# Changing side chains on a minibinder for a Bacillales kinase

The starting design was a helical minibinder of 90 residues, modelled against a kinase from Bacillales, or possibly one domain of it.

Target sequence: MNEAKTGYEIGSIVKMDYKTGVYVGEFMEQNGPRAVVKVLAVLKHPDQGDLHHPYDPDVPMFHERRALSYTEKALAPLRDIKLHTGEVPEYKASLERSLQAEIEMLDKLKRWAERGLDQLEGLRREYR

Starting binder: SAEEAFLAAAEEYDEEEDAVDMVLQAFRWYRRGKVSEEFFVSILRRYFPYLEEVNIERLKGKFEREGDPEAGAAMRALIEEVQAEMAAAQ

Backbone model:
Amino acid sequence: MNEAKTGYEIGSIVKMDYKTGVYVGEFMEQNGPRAVVKVLAVLKHPDQGDLHHPYDPDVPMFHERRALSYTEKALAPLRDIKLHTGEVPEYKASLERSLQAEIEMLDKLKRWAERGLDQLEGLRREYR
Amino acid sequence: SAEEAFLAAAEEYDEEEDAVDMVLQAFRWYRRGKVSEEFFVSILRRYFPYLEEVNIERLKGKFEREGDPEAGAAMRALIEEVQAEMAAAQ
Repeated sequence: MNEAKTGYEIGSIVKMDYKTGVYVGEFMEQNGPRAVVKVLAVLKHPDQGDLHHPYDPDVPMFHERRALSYTEKALAPLRDIKLHTGEVPEYKASLERSLQAEIEMLDKLKRWAERGLDQLEGLRREYR
Repeated sequence: SAEEAFLAAAEEYDEEEDAVDMVLQAFRWYRRGKVSEEFFVSILRRYFPYLEEVNIERLKGKFEREGDPEAGAAMRALIEEVQAEMAAAQ
């Protein structure tokens, strides 16, 4: 029982979760429990790889997942849509920022994993 | 092969939820020379029944919106061919 379960006025500025990405867009129409949103900006760039096997590099297709383009229309469940408060970022700048943030997050995770592996390799030697 | 890898990945995808993504990925592989046009068209036929009208229009304009008019024209032409084929079969 929240705003995501009810429709919005056409033209409302909304935030949409879509296949691990997050976008600001314009609410265009409602088709039953789903709605069409026209993309205006990227808040979070989508994850890469196979979304059915998160964090698994050993998949047959490591899917290239691009952000939705400016003015691209996507169909999403109403539960994944809510009103957006605040400014609507300029699309190109928002795409660059969200991509850079995703790259930085993955690089940090990679470095954390490398340090963890080093510690575990040391422990393997010690446990003998 | 690339075509075998694509089909293996497709076994784990939901036709209704993932149709747009599968078509886009197959088209990108086709444009990169990894799979044939005939393979792309077979994928497009496979998923076409699961594409709603907004999805079809999204696919037709996708690469034009990304600034690649040659890819956009190719995608549109192949989708329209399959769209006409499906309409004629009814």

The binder lay across the target's loops and neighboring strands. Its first two helices and the loop between them met a patch that included the target's Lys19, His52, His53, Met61 and His63. Its fourth helix reached the strands, covering the target's Val36 and Leu75 and pairing positive side chains with the target's Glu72.

All structures and binding effects here were computed, and it would take experiments to confirm them. Each mutant was compared with the parent sequence, meaning the best design up to that point.

## E12L/R58K

The binder's Glu12, in helix 1, hydrogen-bonded to the target's His53 and lay near the like-charged Asp50. Its Arg58, in helix 4, hydrogen-bonded to the target's Tyr18 and formed a salt bridge with Glu72. Compared with the parent sequence, E12L/R58K was predicted to reduce affinity.

The mutant had no reliable pose. Leucine cannot hydrogen-bond through its side chain, and lysine offers fewer donors than arginine, so either change could have contributed.

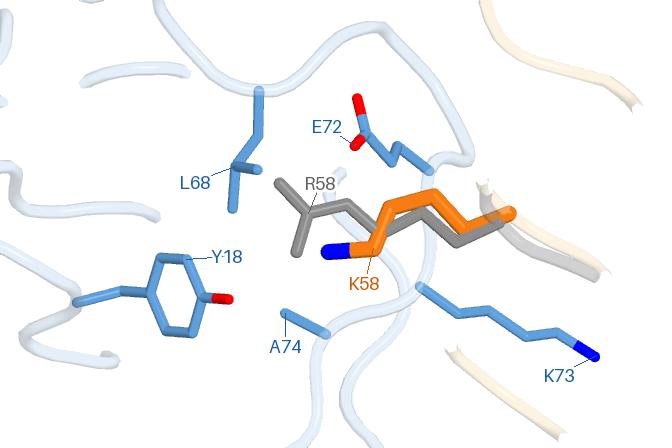
R58K near the target's Tyr18 and Glu72, with the old side chain in gray, the new one in orange and target residues in blue. Throughout, dashed lines are the polar contacts of just the one model drawn; only those that persist from model to model count as bonds in the text.

## A5W

The binder's Ala5, in helix 1, only grazed the target's Pro60. Once A5W was introduced, the design became a weaker binder in the prediction.

No dependable placement emerged. Tryptophan can stack against proline, but it may have been too bulky for this edge of the interface.

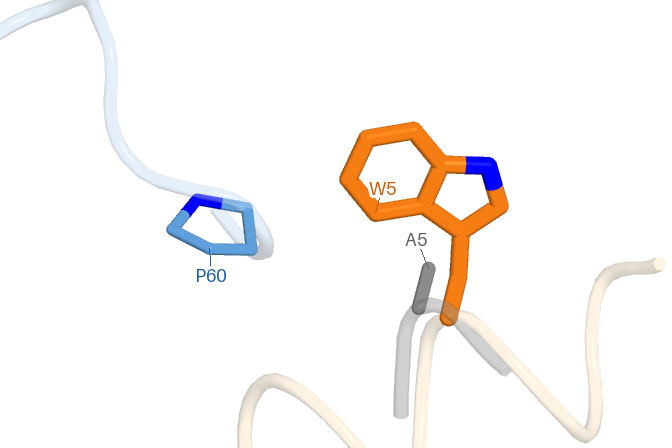
A5W beside the target's Pro60.

## F6K/E12I

In helix 1, the binder's Phe6 rested on the target's Met61, while Glu12 held its hydrogen bond to the target's His53. Following F6K/E12I, predicted binding was essentially unaltered, and the parent sequence stayed.

Lys6 only brushed the target and Ile12 made no lasting contact. The binder's Leu7 moved against the target's Met61, however, and its Glu16 paired with the target's Arg34. These contacts may have offset the losses.

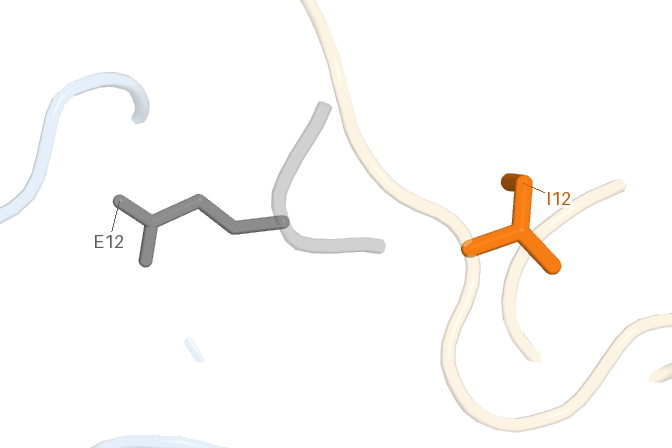
E12I, with the old binder superimposed on the new pose and no target residue near enough to show.

## D21S

The binder's Asp21, in helix 2, formed salt bridges with the target's Lys19 and Arg65. D21S seemed to diminish the computed affinity.

The model could not place this mutant with confidence. Serine is short and neutral, and a site between positive side chains probably needed the carboxylate.

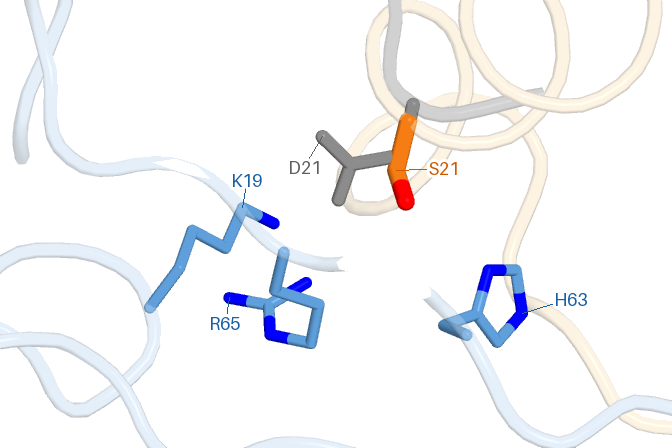
D21S among the target's Lys19, His63 and Arg65.

## N55Q

The binder's Asn55, in helix 4, made glancing contact with the target's Leu75. N55Q was predicted to roughly preserve the affinity of the parent sequence, and was not kept.

Gln55 touched that leucine just as lightly. Elsewhere, helix 2 gained hydrogen bonds to the backbone of the target's Glu64, while helix 4 lost some packing. A longer amide apparently had little to add here.

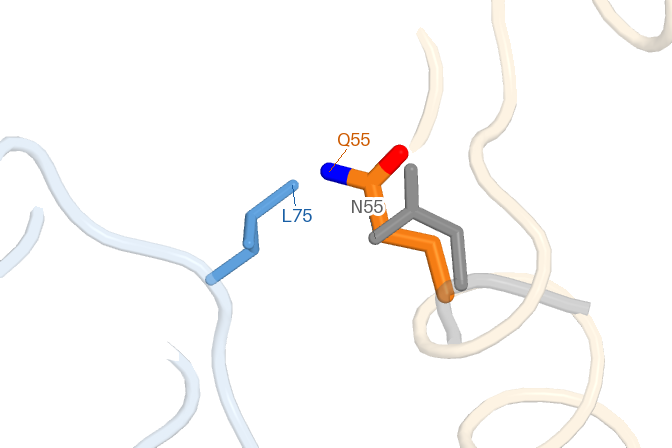
N55Q next to the target's Leu75.

## E12N/R65E

The binder's Glu12 leaned on the target's His53, and the binder's Arg65, in helix 4, lay against the target's Ser69 and Glu72. With E12N/R65E in place, the design was predicted to be neither a tighter nor a weaker binder, so the parent sequence remained.

Asn12 kept the hydrogen bond to His53 without placing a charge near the target's Asp50. Glu65 hydrogen-bonded to Ser69 but brought a negative charge close to Glu72. Relieving one repulsion while creating another may have evened out.

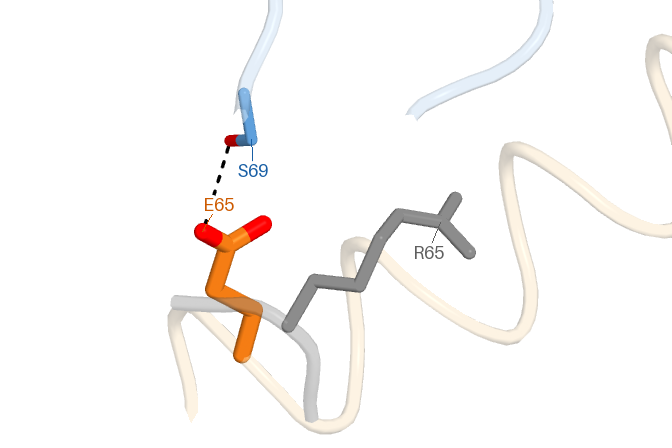
R65E by the target's Ser69, with the old binder superimposed on the new pose.

## A8E/P69Q

The binder's Ala8, in helix 1, sat against the target's Pro60, whereas its Pro69, in helix 5, had no persistent target contact. Following A8E/P69Q, modelled binding was enhanced, and this mutant became the parent sequence.

Neither new residue touched the target steadily. Instead, the binder's Gln25 and Lys62 gained hydrogen bonds to the target's backbone at Glu64 and Ala67 respectively, and its Arg28 settled against Glu64. Both changes may have acted indirectly by adjusting the helices, but their contributions could not be separated.

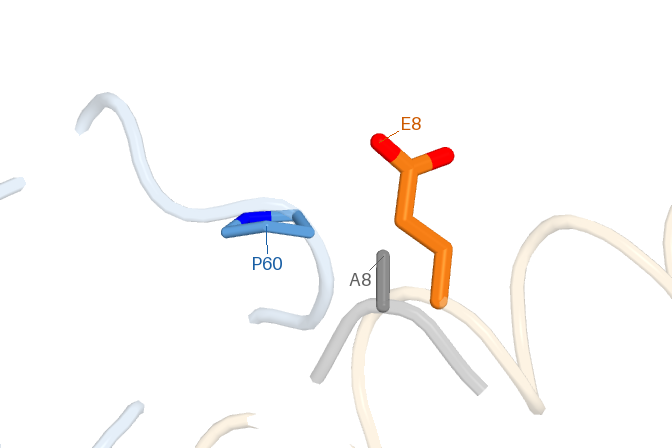
A8E near the target's Pro60.

## E12S/D21S

The binder's Glu12 still hydrogen-bonded to the target's His53, and Asp21 still paired with the target's Lys19 and Arg65. E12S/D21S appeared to lower the predicted affinity.

Both serines hardly reached the target. Since D21S alone had already been unfavorable, the missing salt bridges were the likelier cause.

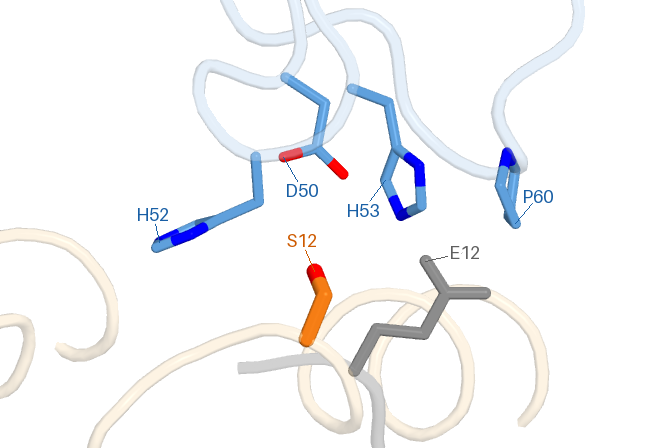
E12S near the target's Asp50, His52, His53 and Pro60.

## R65Y

The binder's Arg65 lay along the target's Ser69 and Glu72. Relative to the parent sequence, R65Y was predicted to reduce affinity.

Tyr65 kept only the Ser69 contact, and the binder's nearby Lys62 lost its hydrogen bonds to the target's Ala67 and Ser69. Glutamate had been tolerated here alongside E12N, so the rigid ring may have mattered more than the lost positive charge.

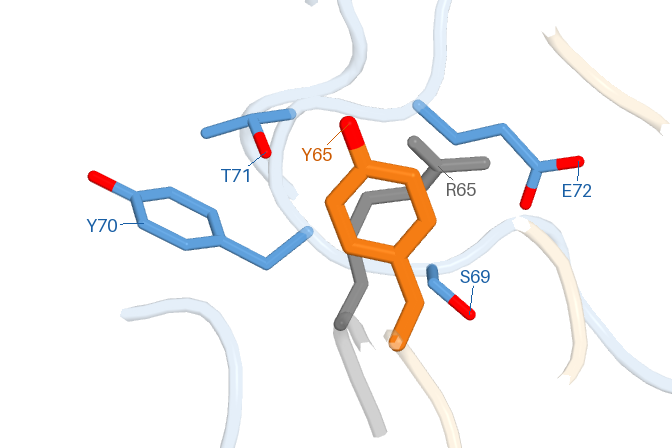
R65Y alongside the target's Ser69, Tyr70, Thr71 and Glu72.

## K60R

The binder's Lys60, in helix 4, had no regular contact with the target. Once K60R was introduced, the design was expected to be a weaker binder.

Arg60 also stayed clear of the target. Packing shifted a little elsewhere, but the contacts did not explain the result.

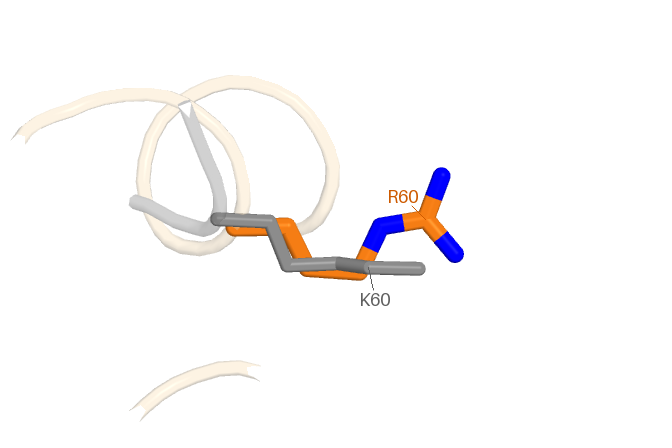
K60R, with no target residue close enough to appear.

## Q25D

The binder's Gln25, in helix 2, nestled against the target's Met61 and His63 and hydrogen-bonded to the backbone of Glu64. Following Q25D, computed binding was reduced.

Asp25 kept the packing but hydrogen-bonded to His63 instead. Aspartate is shorter and lacks the amide's donor group, so it probably suited this stretch of backbone less well.

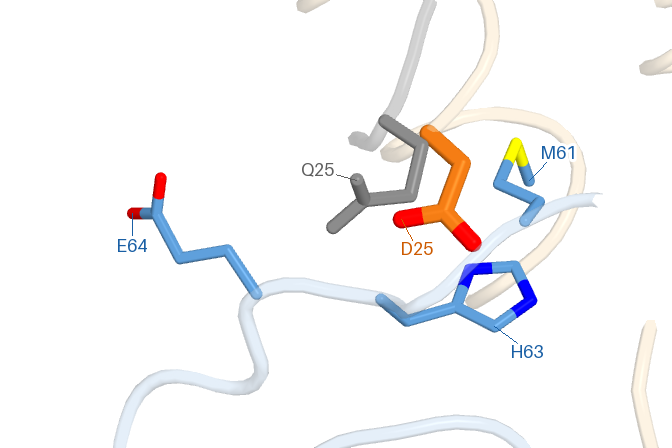
Q25D against the target's Met61, His63 and Glu64.

## D18S/R58H

The binder's Asp18, in helix 2, hydrogen-bonded to the target's His52, while Arg58 spanned the target's Tyr18 and Glu72. D18S/R58H seemed to diminish predicted affinity sharply.

No trustworthy pose was found. Histidine is shorter than arginine and mostly neutral, making it an unlikely partner for Glu72, though the loss of Asp18 could also have mattered.

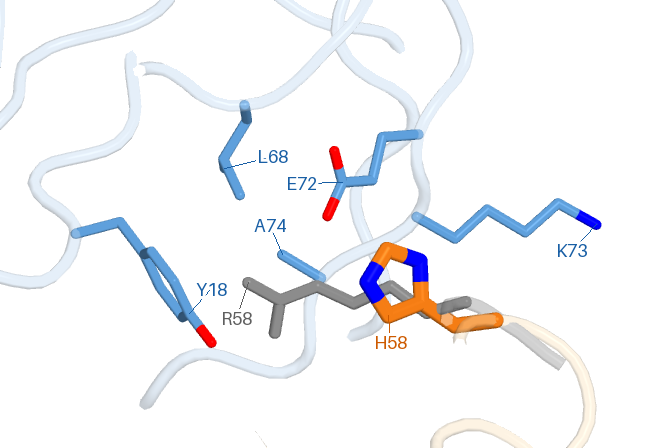
R58H near the target's Tyr18, Leu68 and Glu72.

## R58W

Here the binder's Arg58, with its hydrogen bond to the target's Tyr18 and salt bridge to Glu72, was changed alone. R58W was predicted to reduce affinity compared with the parent sequence.

The binder shifted, and Trp58 landed on the target's Arg66. The binder's Asp18 and Asp21 lost their links to the target's His52 and Lys19 respectively. This suggested that Arg58 helped to position the whole binder.

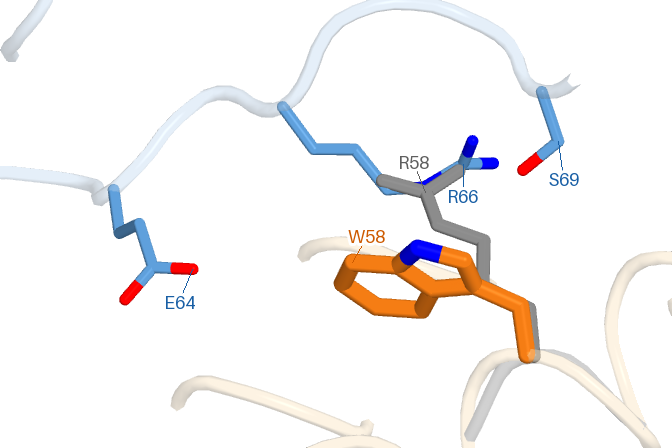
R58W near the target's Glu64, Arg66 and Ser69, with the old binder superimposed on the new pose.

## R28I

The binder's Arg28, in helix 2, lay on the target's Glu64 and formed a salt bridge with it, close to the target's positive Arg66. Once R28I was introduced, the design became a much tighter binder in the prediction, and took over as the parent sequence.

Ile28 kept the packing on Glu64 without the salt bridge. Removing a positive charge beside Arg66 may have outweighed that loss, particularly as the binder's Arg32 also paired with Glu64. Some repulsion remained, since Arg32 now lay near Arg66 itself.

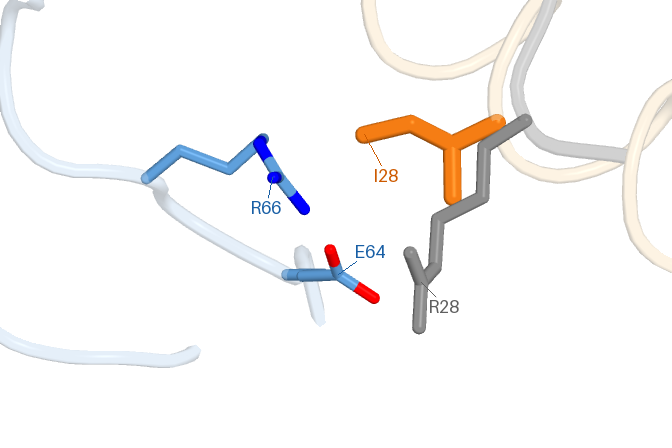
R28I beside the target's Glu64 and Arg66.

## I28K/W29V

In helix 2, the binder's Ile28 rested on the target's Glu64, and Trp29 covered the target's Met61. Following I28K/W29V, modelled binding was greatly reduced.

Lys28 restored a salt bridge to Glu64 and hydrogen-bonded to its backbone, but Val29 scarcely reached Met61, and the binder's Tyr13 lost packing. The smaller hydrophobic surface, the returning positive charge or both could have been responsible.

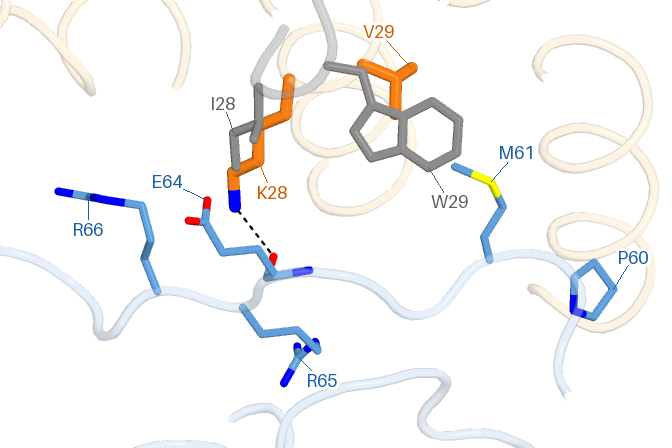
I28K/W29V facing the target's Met61, Glu64 and Arg66.

## E17N/Q25R

The binder's Glu17, in helix 2, made a backbone hydrogen bond to the target's Lys19, and Gln25 fitted against the target's Met61, His63 and Glu64. E17N/Q25R appeared to weaken the computed affinity severely.

The binder had no convincing pose. Arginine may have crowded the space glutamine filled, while E17N removed a negative charge near Lys19. Neither change was tested alone.

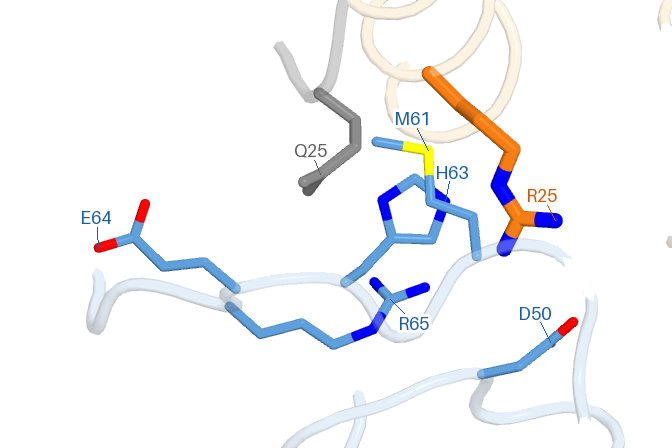
Q25R among the target's Asp50, Met61, His63, Glu64 and Arg65.

## R58M

The binder's Arg58 packed against the target's Tyr18 and Glu72, making polar bonds to both. Compared with the parent sequence, R58M was predicted to reduce affinity by a large margin.

Met58 still lay against Glu72, but the salt bridge and all contact with Tyr18 were gone. A long, flexible side chain was apparently not enough without arginine's charged, hydrogen-bonding tip.

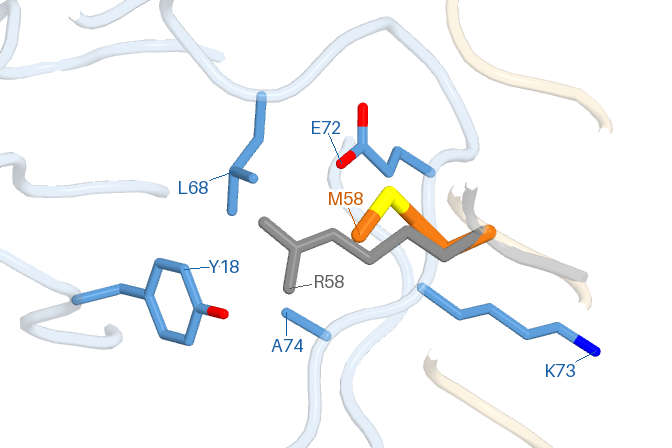
R58M near the target's Tyr18 and Glu72.

## The resulting design and what the target wants

The best design carried A8E/R28I/P69Q. It had a confidently modelled interface and was predicted to bind far better than the starting design.

Final binder: SAEEAFLEAAEEYDEEEDAVDMVLQAFIWYRRGKVSEEFFVSILRRYFPYLEEVNIERLKGKFEREGDQEAGAAMRALIEEVQAEMAAAQ

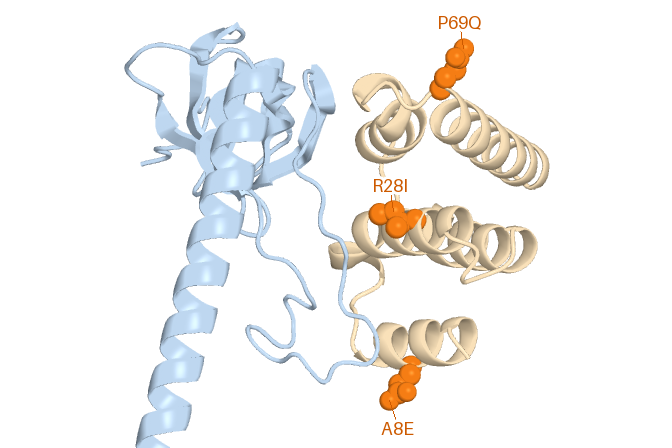
The whole final complex, with the target in pale blue, the binder in pale orange and the side chains that differ from the start as orange spheres.

The predictions favored arginine at binder position 58, linking the target's Tyr18 and Glu72. Tryptophan and methionine each fared worse alone, as did lysine and histidine in paired changes. They also favored an acid at binder position 21, between the target's Lys19 and Arg65, and glutamine at position 25, against Met61, His63 and the Glu64 backbone.

At binder position 28, the models strongly preferred hydrophobic isoleucine to arginine, suggesting that a salt bridge can be a poor bargain when a like charge sits next door. The binder's Trp29 looked worth keeping over the target's Met61, although it was only changed in a pair. Its Tyr13, Val54 and Lys62 also carried the interface but were never varied. Glu8 and Gln69 helped as a pair, while positions 6, 12 and 55 tolerated some substitutions, the first two in combination with other changes.

The predictions argued against large rings at binder positions 5 and 65, against shortening the polar side chains at 21 and 25, and against assuming that a conservative change away from the interface, such as K60R, comes at no cost.